Mutational analysis of a minibinder against a DUF4136 domain-containing protein

The binder covers a face of β-strands, an adjoining loop and one side of a helix on a DUF4136 domain-containing protein from Verrucomicrobiota. It is a three-helix minibinder of 90 residues. All structures and effects on binding described here are computed, not measured.

Target sequence: MKWIVTVSLALLSGFSSAGMDFSEDLLQGIKGVGLEVAPMSMRSNRLDLDQSRLREYAYHRLDELQVEVLSSSELDKIPGRPFLEVGVHIARAQGPSHVYSVTLKLREMAMLERPKDTKVSMALSTWERESIGVANRPEAILQTVDRMIRLFSEEYHKTNVKE

Starting binder sequence: GLDEEIDKLANEYNKLQQKLIELAEKNGKEKILLKKEREMKELFKEPLKKQEKEDDDDDIKKVEIEFLKQGIKILKEGIKEIKKEVKEEN

Folding the sequences together gives this model.
Amino acid sequence: MKWIVTVSLALLSGFSSAGMDFSEDLLQGIKGVGLEVAPMSMRSNRLDLDQSRLREYAYHRLDELQVEVLSSSELDKIPGRPFLEVGVHIARAQGPSHVYSVTLKLREMAMLERPKDTKVSMALSTWERESIGVANRPEAILQTVDRMIRLFSEEYHKTNVKE
Amino acid sequence: GLDEEIDKLANEYNKLQQKLIELAEKNGKEKILLKKEREMKELFKEPLKKQEKEDDDDDIKKVEIEFLKQGIKILKEGIKEIKKEVKEEN
């Protein structure tokens, strides 16, 4: 199934019931994030855009915007292991253009309260943005990735500003 | 041909989308941007779902051209809406 199914938690950012009780933004206190790129469908990738190129681009932009990207070992020391997941879905289109979607999600490991004697945790999306566009070159998709990262960075720094 | 038209429309779409985003951010008009993004998502919902059923031919390319033209119209409307609101605030 397409990108829509994989991003079904699109609007849980910042307004989960847990966050409202404490009057704090869900991004507050996050000192850095991991970076992951979701698997890309080979049938849609006529633009020579793969996970490696996407990861390199995202890493560079996060660094430029002063969002620290943590290694796996660094993440193991951080509650929730917060990581940004970049998803790009490129639908097959006719001719030289492609309809695409970009998602950027902040995902964190959360423990389910319901199971009392079993520690069940899962990655939940606590911040998420999605945008759809049309591309005849990979740069158009990368521009959208750049905007998603910039939007995250702006909110991240706004909620983590020193007094 | 049709491929050339599709390429031209895709370039125009991308240019207009960047302009809409820039104007919305510069003038604090996020609500207009989000409204147009919702309209765009609805427009492209079918192409994203039904890709598997159709092969590359001229009739399908003509449908793609129509989707691109409608997307460009949505973007132009968004730009016009932002400019109108900014003018009225001044």

At the outset, binder helix 1 runs from target P96 past V134 to R147 and R150. Helix 2 lies across target H89, V99 and I132, and helix 3 meets the loop around target Q94. Each round mutates the parent, meaning the best design so far, and is compared with it. Mutations always refer to the binder.

Round 1 tests E64A in helix 3, where the glutamate hydrogen-bonds to target S97 and the backbone of Q94. Predicted binding is much weaker, and the parent is retained. The variant cannot be placed reliably on the target. Alanine has no polar side chain, so one inference is that the starting design depends on these bonds to hold helix 3 against the loop.

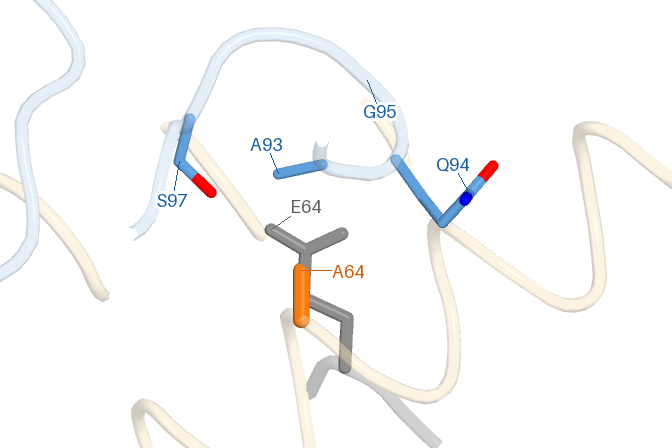
E64A laid onto the parent's pose near target Q94 and S97, with the old side chain gray, the new one orange and target residues blue. Only one of the repeated predictions is pictured each time, with dashes for its possible hydrogen bonds; the discussion ignores those that don't recur across predictions.

Round 2 combines D7L and K41R. In helix 1, D7 rests on target P96 and hydrogen-bonds to N136; in helix 2, K41 forms a salt bridge with target E130 and lies against I132. The pair is expected to reduce affinity sharply and is discarded. No dependable binding mode emerges. Leucine cannot keep the hydrogen bond and arginine is bulkier than lysine, but this round cannot separate their effects.

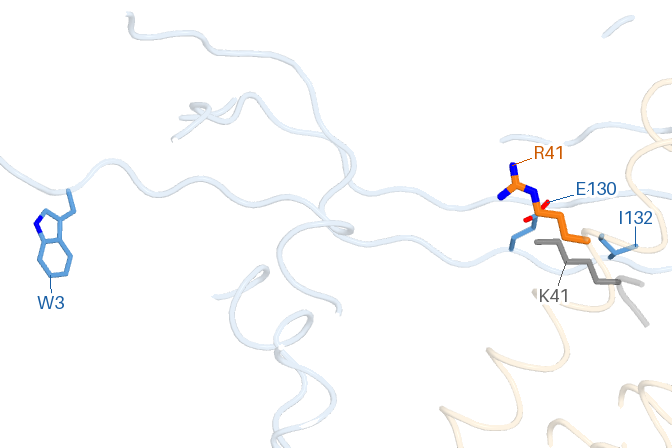
K41R with target W3, E130 and I132.

Round 3 introduces L48F in helix 2 and K61R in helix 3. L48 contacts target H89, V99 and I132, while K61 leans on target Q94. Predicted affinity is lower, so neither is kept. The binder shifts: F48 meets target A91 and V99, R61 hydrogen-bonds to the Q94 backbone, and binder D7 leaves target P96. The rigid ring may fit less well than leucine, although either mutation could be responsible.

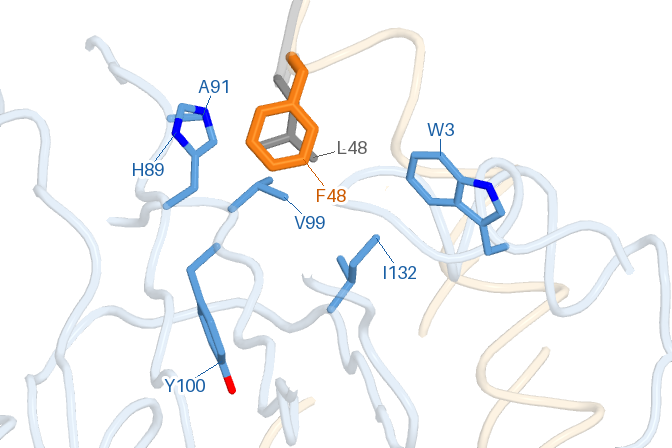
L48F with target H89, A91, V99 and I132.

Round 4 makes D56G in the loop between helices 2 and 3, where the aspartate only grazes target Q94. Predicted binding is much stronger, and this variant becomes the parent. The G56 backbone hydrogen-bonds to Q94, plausibly because glycine allows a conformation that brings the loops together. Binder I6 also reaches target Q94, and binder E30 and L33 engage target R147, while some contacts with target P96 and I132 lapse.

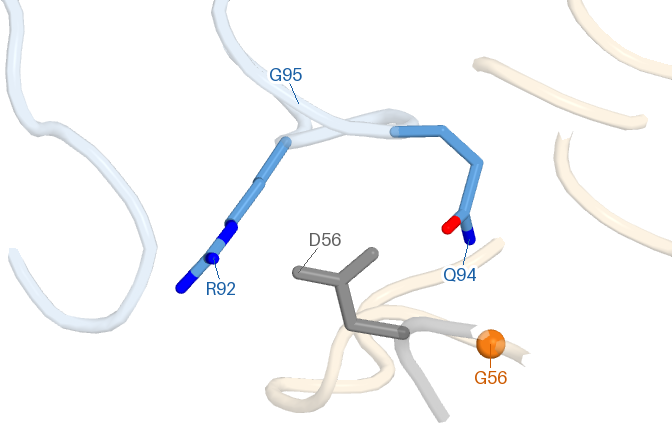
D56G with target R92, Q94 and G95.

Round 5 applies K41R alone, replacing the lysine that pairs with target E130 and touches I132. The mutation is expected to reduce affinity and is not adopted. Arginine keeps the same partners, so local contacts do not explain the result. Binder D55 gains a salt bridge with target R46, but binder I6, E30 and L33 lose their new contacts, suggesting that the larger group disturbs the overall seating.

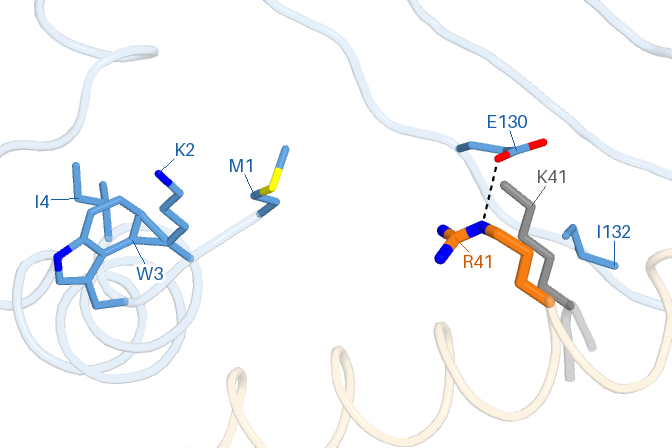
K41R with target E130, I132 and residues M1 to I4.

Round 6 pairs F44Y with P47Y in helix 2. F44 sits on target V99 and V134, and P47 is only loosely in touch with target A91 and V99. Predicted affinity is higher, and both mutations join G56 in the parent. In a shifted pose, Y44 hydrogen-bonds to target H89 and covers A91, V99, Y100, S101 and I132, while Y47 lies on A91 and V99. Helix 1 leaves target P96 and adds hydrogen bonds to the I132 backbone. Fuller aromatic coverage of the strands may help, as may removing a proline from a helix, but neither mutation is isolated.

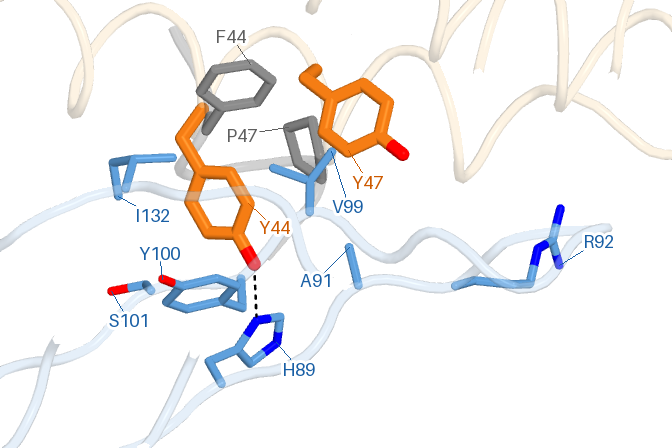
F44Y and P47Y, with the old binder laid onto the new pose, near target H89, A91, V99 and I132.

Round 7 examines Q17F in helix 1, where the glutamine hydrogen-bonds to the backbone of target I132. Predicted binding is about the same, and the parent stands. F17 merely brushes target S131, I132 and R147. Binder E37 gains a hydrogen bond to target S131, while binder E30 and E37 let go of target R129. The glutamine's bond appears dispensable in this setting.

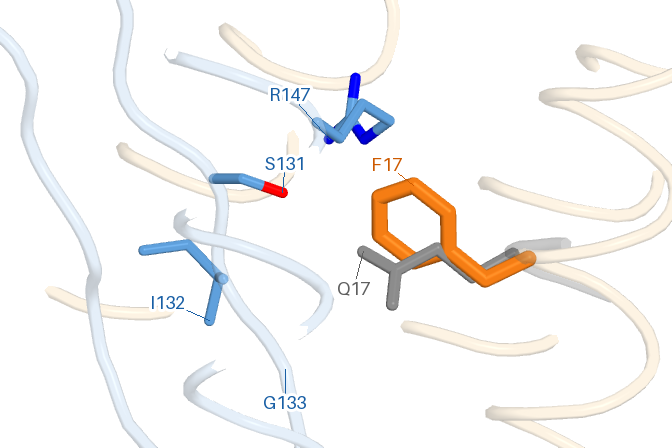
Q17F with target S131, I132, G133 and R147.

Round 8 reverses a charge in helix 2 with E37K. The glutamate forms salt bridges with target R129 and R147. Predicted affinity is far lower, and the mutation is dropped. The binder adopts a different pose, with K37 hydrogen-bonded to the backbone of target L12. Repulsion between the lysine and the arginines probably disfavors the original site.

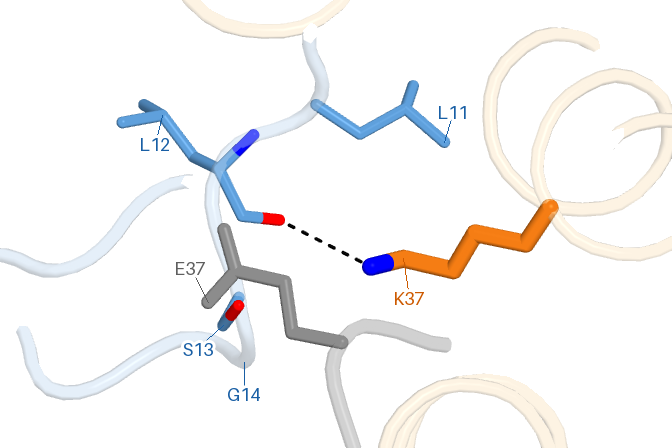
E37K, with the old binder laid onto the new pose, near target L11 to G14.

Round 9 brings together I21R in helix 1 and E30W in helix 2. I21 lies against target R147, and E30 pairs with target R129. Little change in affinity is expected, and the parent is kept. R21 still touches R147 and hydrogen-bonds to target S131, while W30 rests on target L151. Helix 1 also regains target P96. These gains may offset the lost salt bridges to R129 and the like charges now close together.

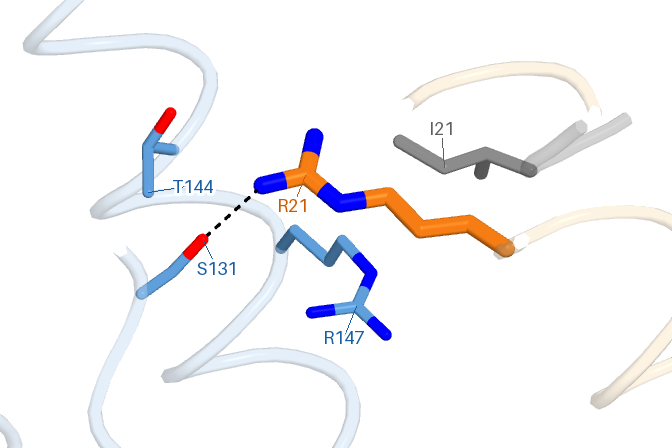
I21R with target S131, T144 and R147.

Round 10 tests M40L and Y44F in helix 2. M40 contacts target I132, and Y44 spans the strands with its hydroxyl bonded to target H89. Predicted affinity is essentially unchanged, so the parent keeps M40 and Y44. L40 stays on I132, and F44 covers the same residues as the tyrosine without the hydrogen bond. The ring therefore seems to matter more than the hydroxyl, although renewed contact with target P96 could mask a loss.

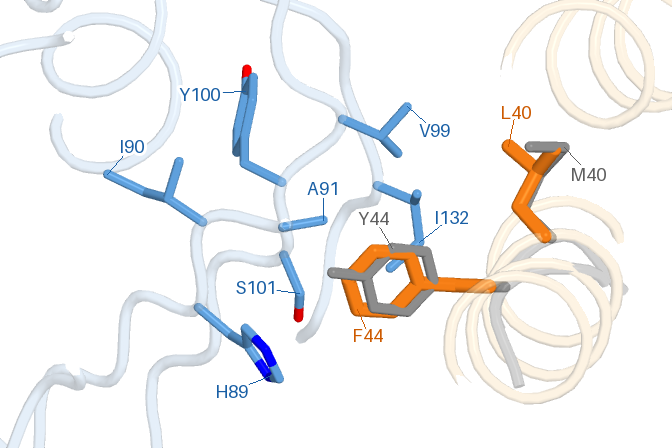
Y44F and M40L with target H89, A91, V99, S101 and I132.

In round 11, I21M and L48M replace the residues touching target R147 and H89, respectively. Predicted binding remains comparable, and neither is carried forward. Both methionines keep those partners, and M48 also reaches target A91. Helix 1 returns to target P96, while binder E25 parts from target R150. Flexible nonpolar side chains apparently serve at both positions.

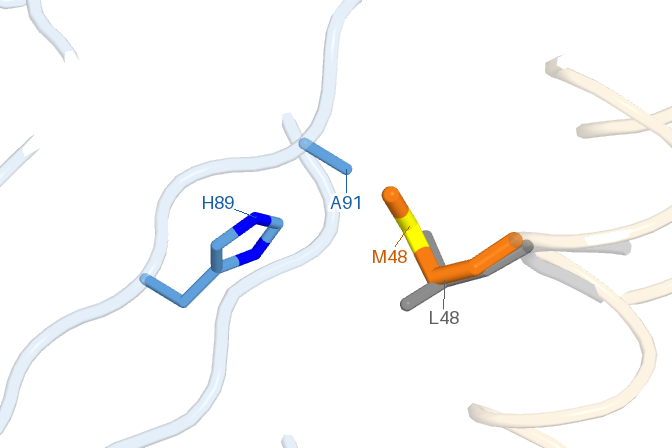
L48M with target H89 and A91.

Round 12 combines Y13F and E64Q. In helix 1, Y13 hydrogen-bonds to the target I132 backbone and covers G133 and V134; E64 now rests on target V99. The pair is expected to leave affinity about where it was and is set aside. F13 keeps the packing without the bond, and Q64 hydrogen-bonds to the target S97 backbone. Neither the hydroxyl nor the charge seems essential in this parent.

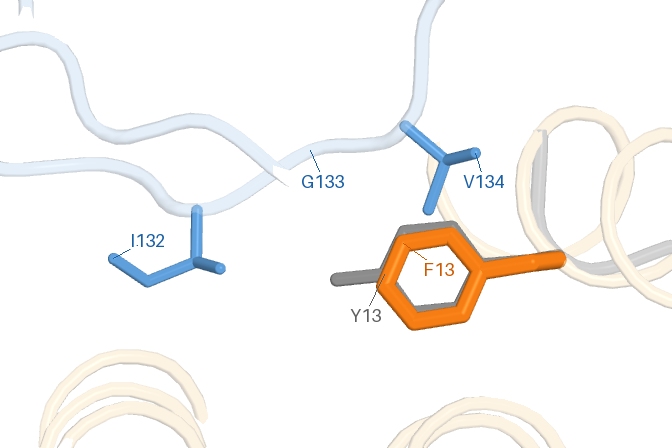
Y13F with target I132, G133 and V134.

Round 13 makes N14I in helix 1, where the asparagine hydrogen-bonds to the backbone of target V134. Predicted affinity is similar, and the parent is unchanged. I14 lies against V134, while binder A10 loses touch with it. A nonpolar contact with the valine may roughly compensate for the lost hydrogen bond.

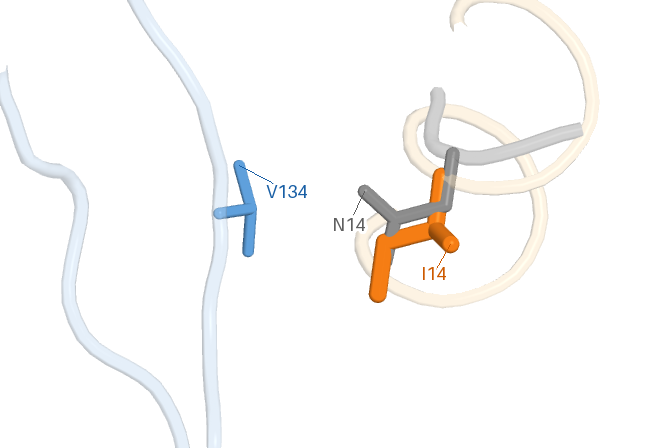
N14I with target V134.

Round 14 introduces I21A and Q51Y. I21 contacts target R147, while Q51 in helix 2 lies along target R92 and hydrogen-bonds to it through both side chain and backbone. Predicted binding is far weaker, and both are rejected. The complex has no trustworthy predicted arrangement. Alanine may be too short to reach R147, or tyrosine may disrupt the close polar fit at R92; the individual contributions are unknown.

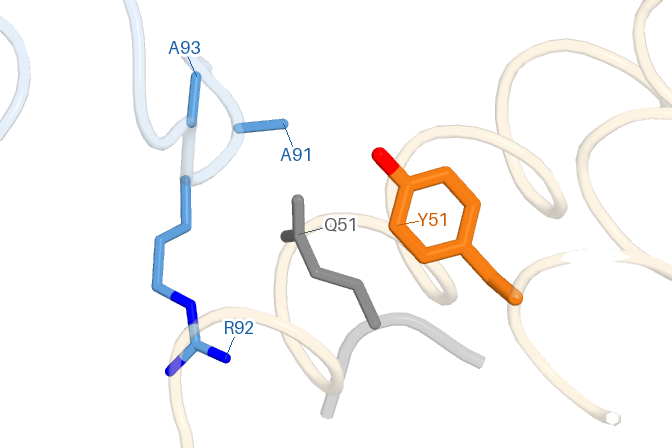
Q51Y laid onto the parent's pose near target A91, R92 and A93.

Round 15 applies E25K in helix 1 and E30S in helix 2, replacing the salt-bridge partners of target R150 and R129, respectively. No appreciable change in affinity is predicted, and the parent stays. K25 makes only a glancing contact with target E154, and S30 has no consistent partner. These salt bridges probably contribute little, as is common for pairs exposed to water.

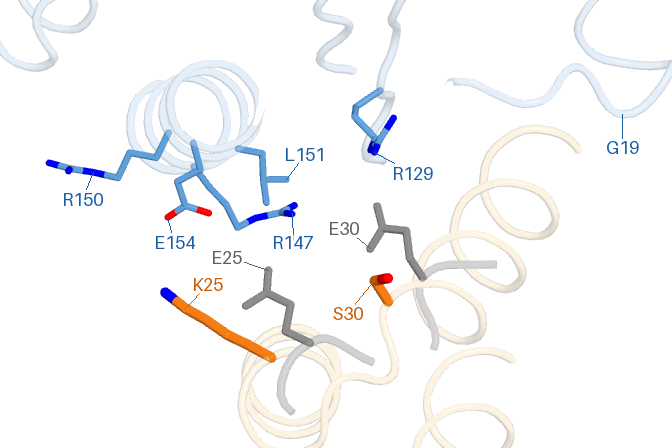
E25K and E30S with target R129, R147, R150 and E154.

Round 16 tests K61H and E64T in helix 3, where the parent residues touch target Q94 and V99, respectively. Predicted binding holds roughly steady, and neither is adopted. H61 remains on Q94, whereas T64 hardly reaches V99. Tolerance of this short side chain suggests that position 64 matters less here than in the starting design, though alanine is untested in this parent.

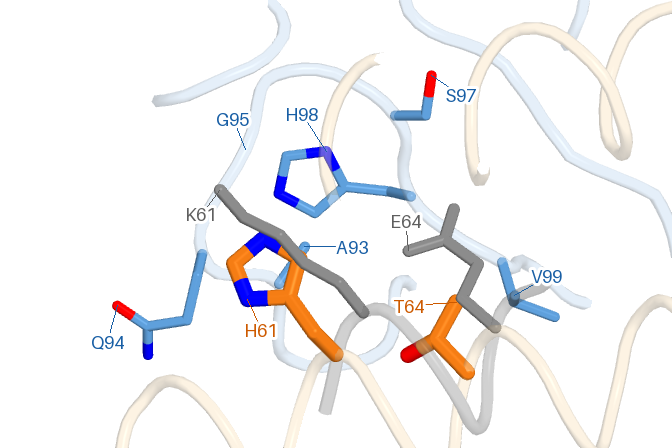
E64T and K61H with target Q94, S97 and V99.

Round 17 shortens a helix 3 side chain with I60V. The isoleucine contacts target R92 and Q94. Predicted affinity is about equal to that of the parent, which is retained. V60 keeps only Q94, implying that the contact with R92 adds little.

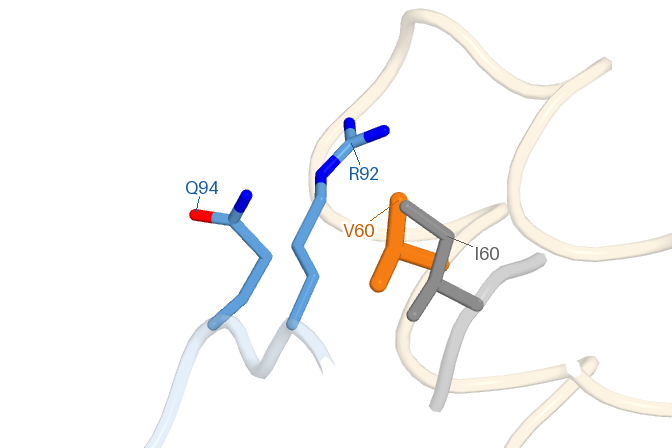
I60V with target R92 and Q94.

Round 18 makes D57E in helix 3, where the aspartate lies against target Q94. The mutation is expected to have little effect on affinity and is not kept. E57 touches the same residue, so the site appears to accept either length of acidic side chain.

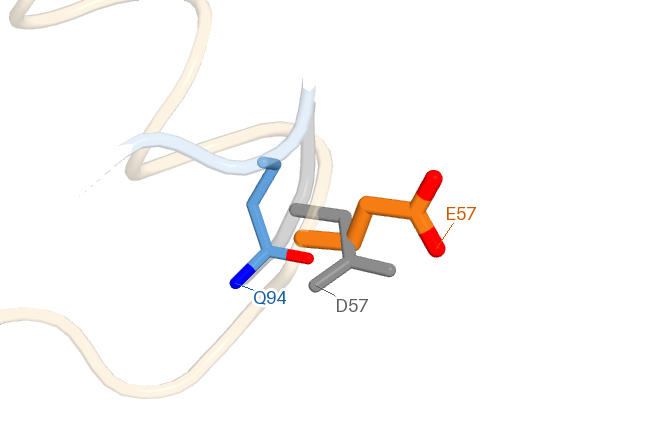
D57E with target Q94.

The best design overall is the round 6 variant, carrying F44Y, P47Y and D56G. Its interface is modelled with confidence, and its predicted binding is much stronger than that of the starting design.

Final binder sequence: GLDEEIDKLANEYNKLQQKLIELAEKNGKEKILLKKEREMKELYKEYLKKQEKEDGDDDIKKVEIEFLKQGIKILKEGIKEIKKEVKEEN

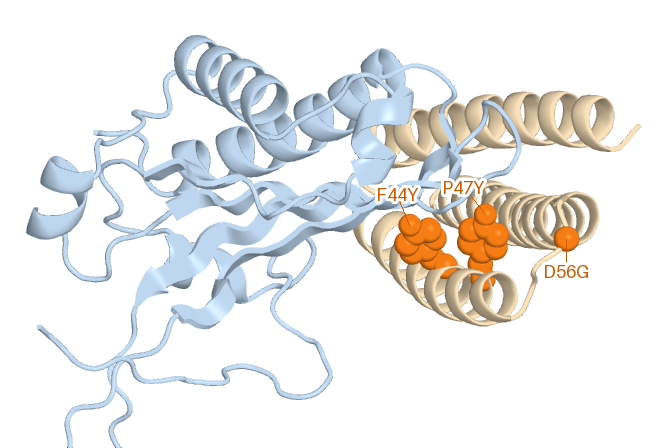
The final complex, with the target pale blue, the binder pale orange and side chains that differ from the start shown as orange spheres.

For this target, the predictions favor aromatic residues at binder positions 44 and 47, covering the strand surface around target A91 and V99, with leucine or methionine at 48 beside target H89. They favor glycine at binder position 56, next to the target's R92 to Q94 loop, an acidic residue at 37 facing target R147, and lysine at 41 facing target E130. A ring at binder position 13 covers target G133 and V134, with or without a hydroxyl. Binder positions 14, 17, 25, 30, 57 and 60 tolerate the substitutions tried, as do 21 with arginine or methionine and 64 with glutamine or threonine.

The predictions argue against lysine at binder position 37, arginine at 41 and, at least in the starting design, alanine at 64. The pairs L48F with K61R and I21A with Q51Y are also disfavored, and D7L appears only in a disfavored pair. Without evidence on these mutations singly, the cautious choice is to keep the original residues, including Q51 against target R92.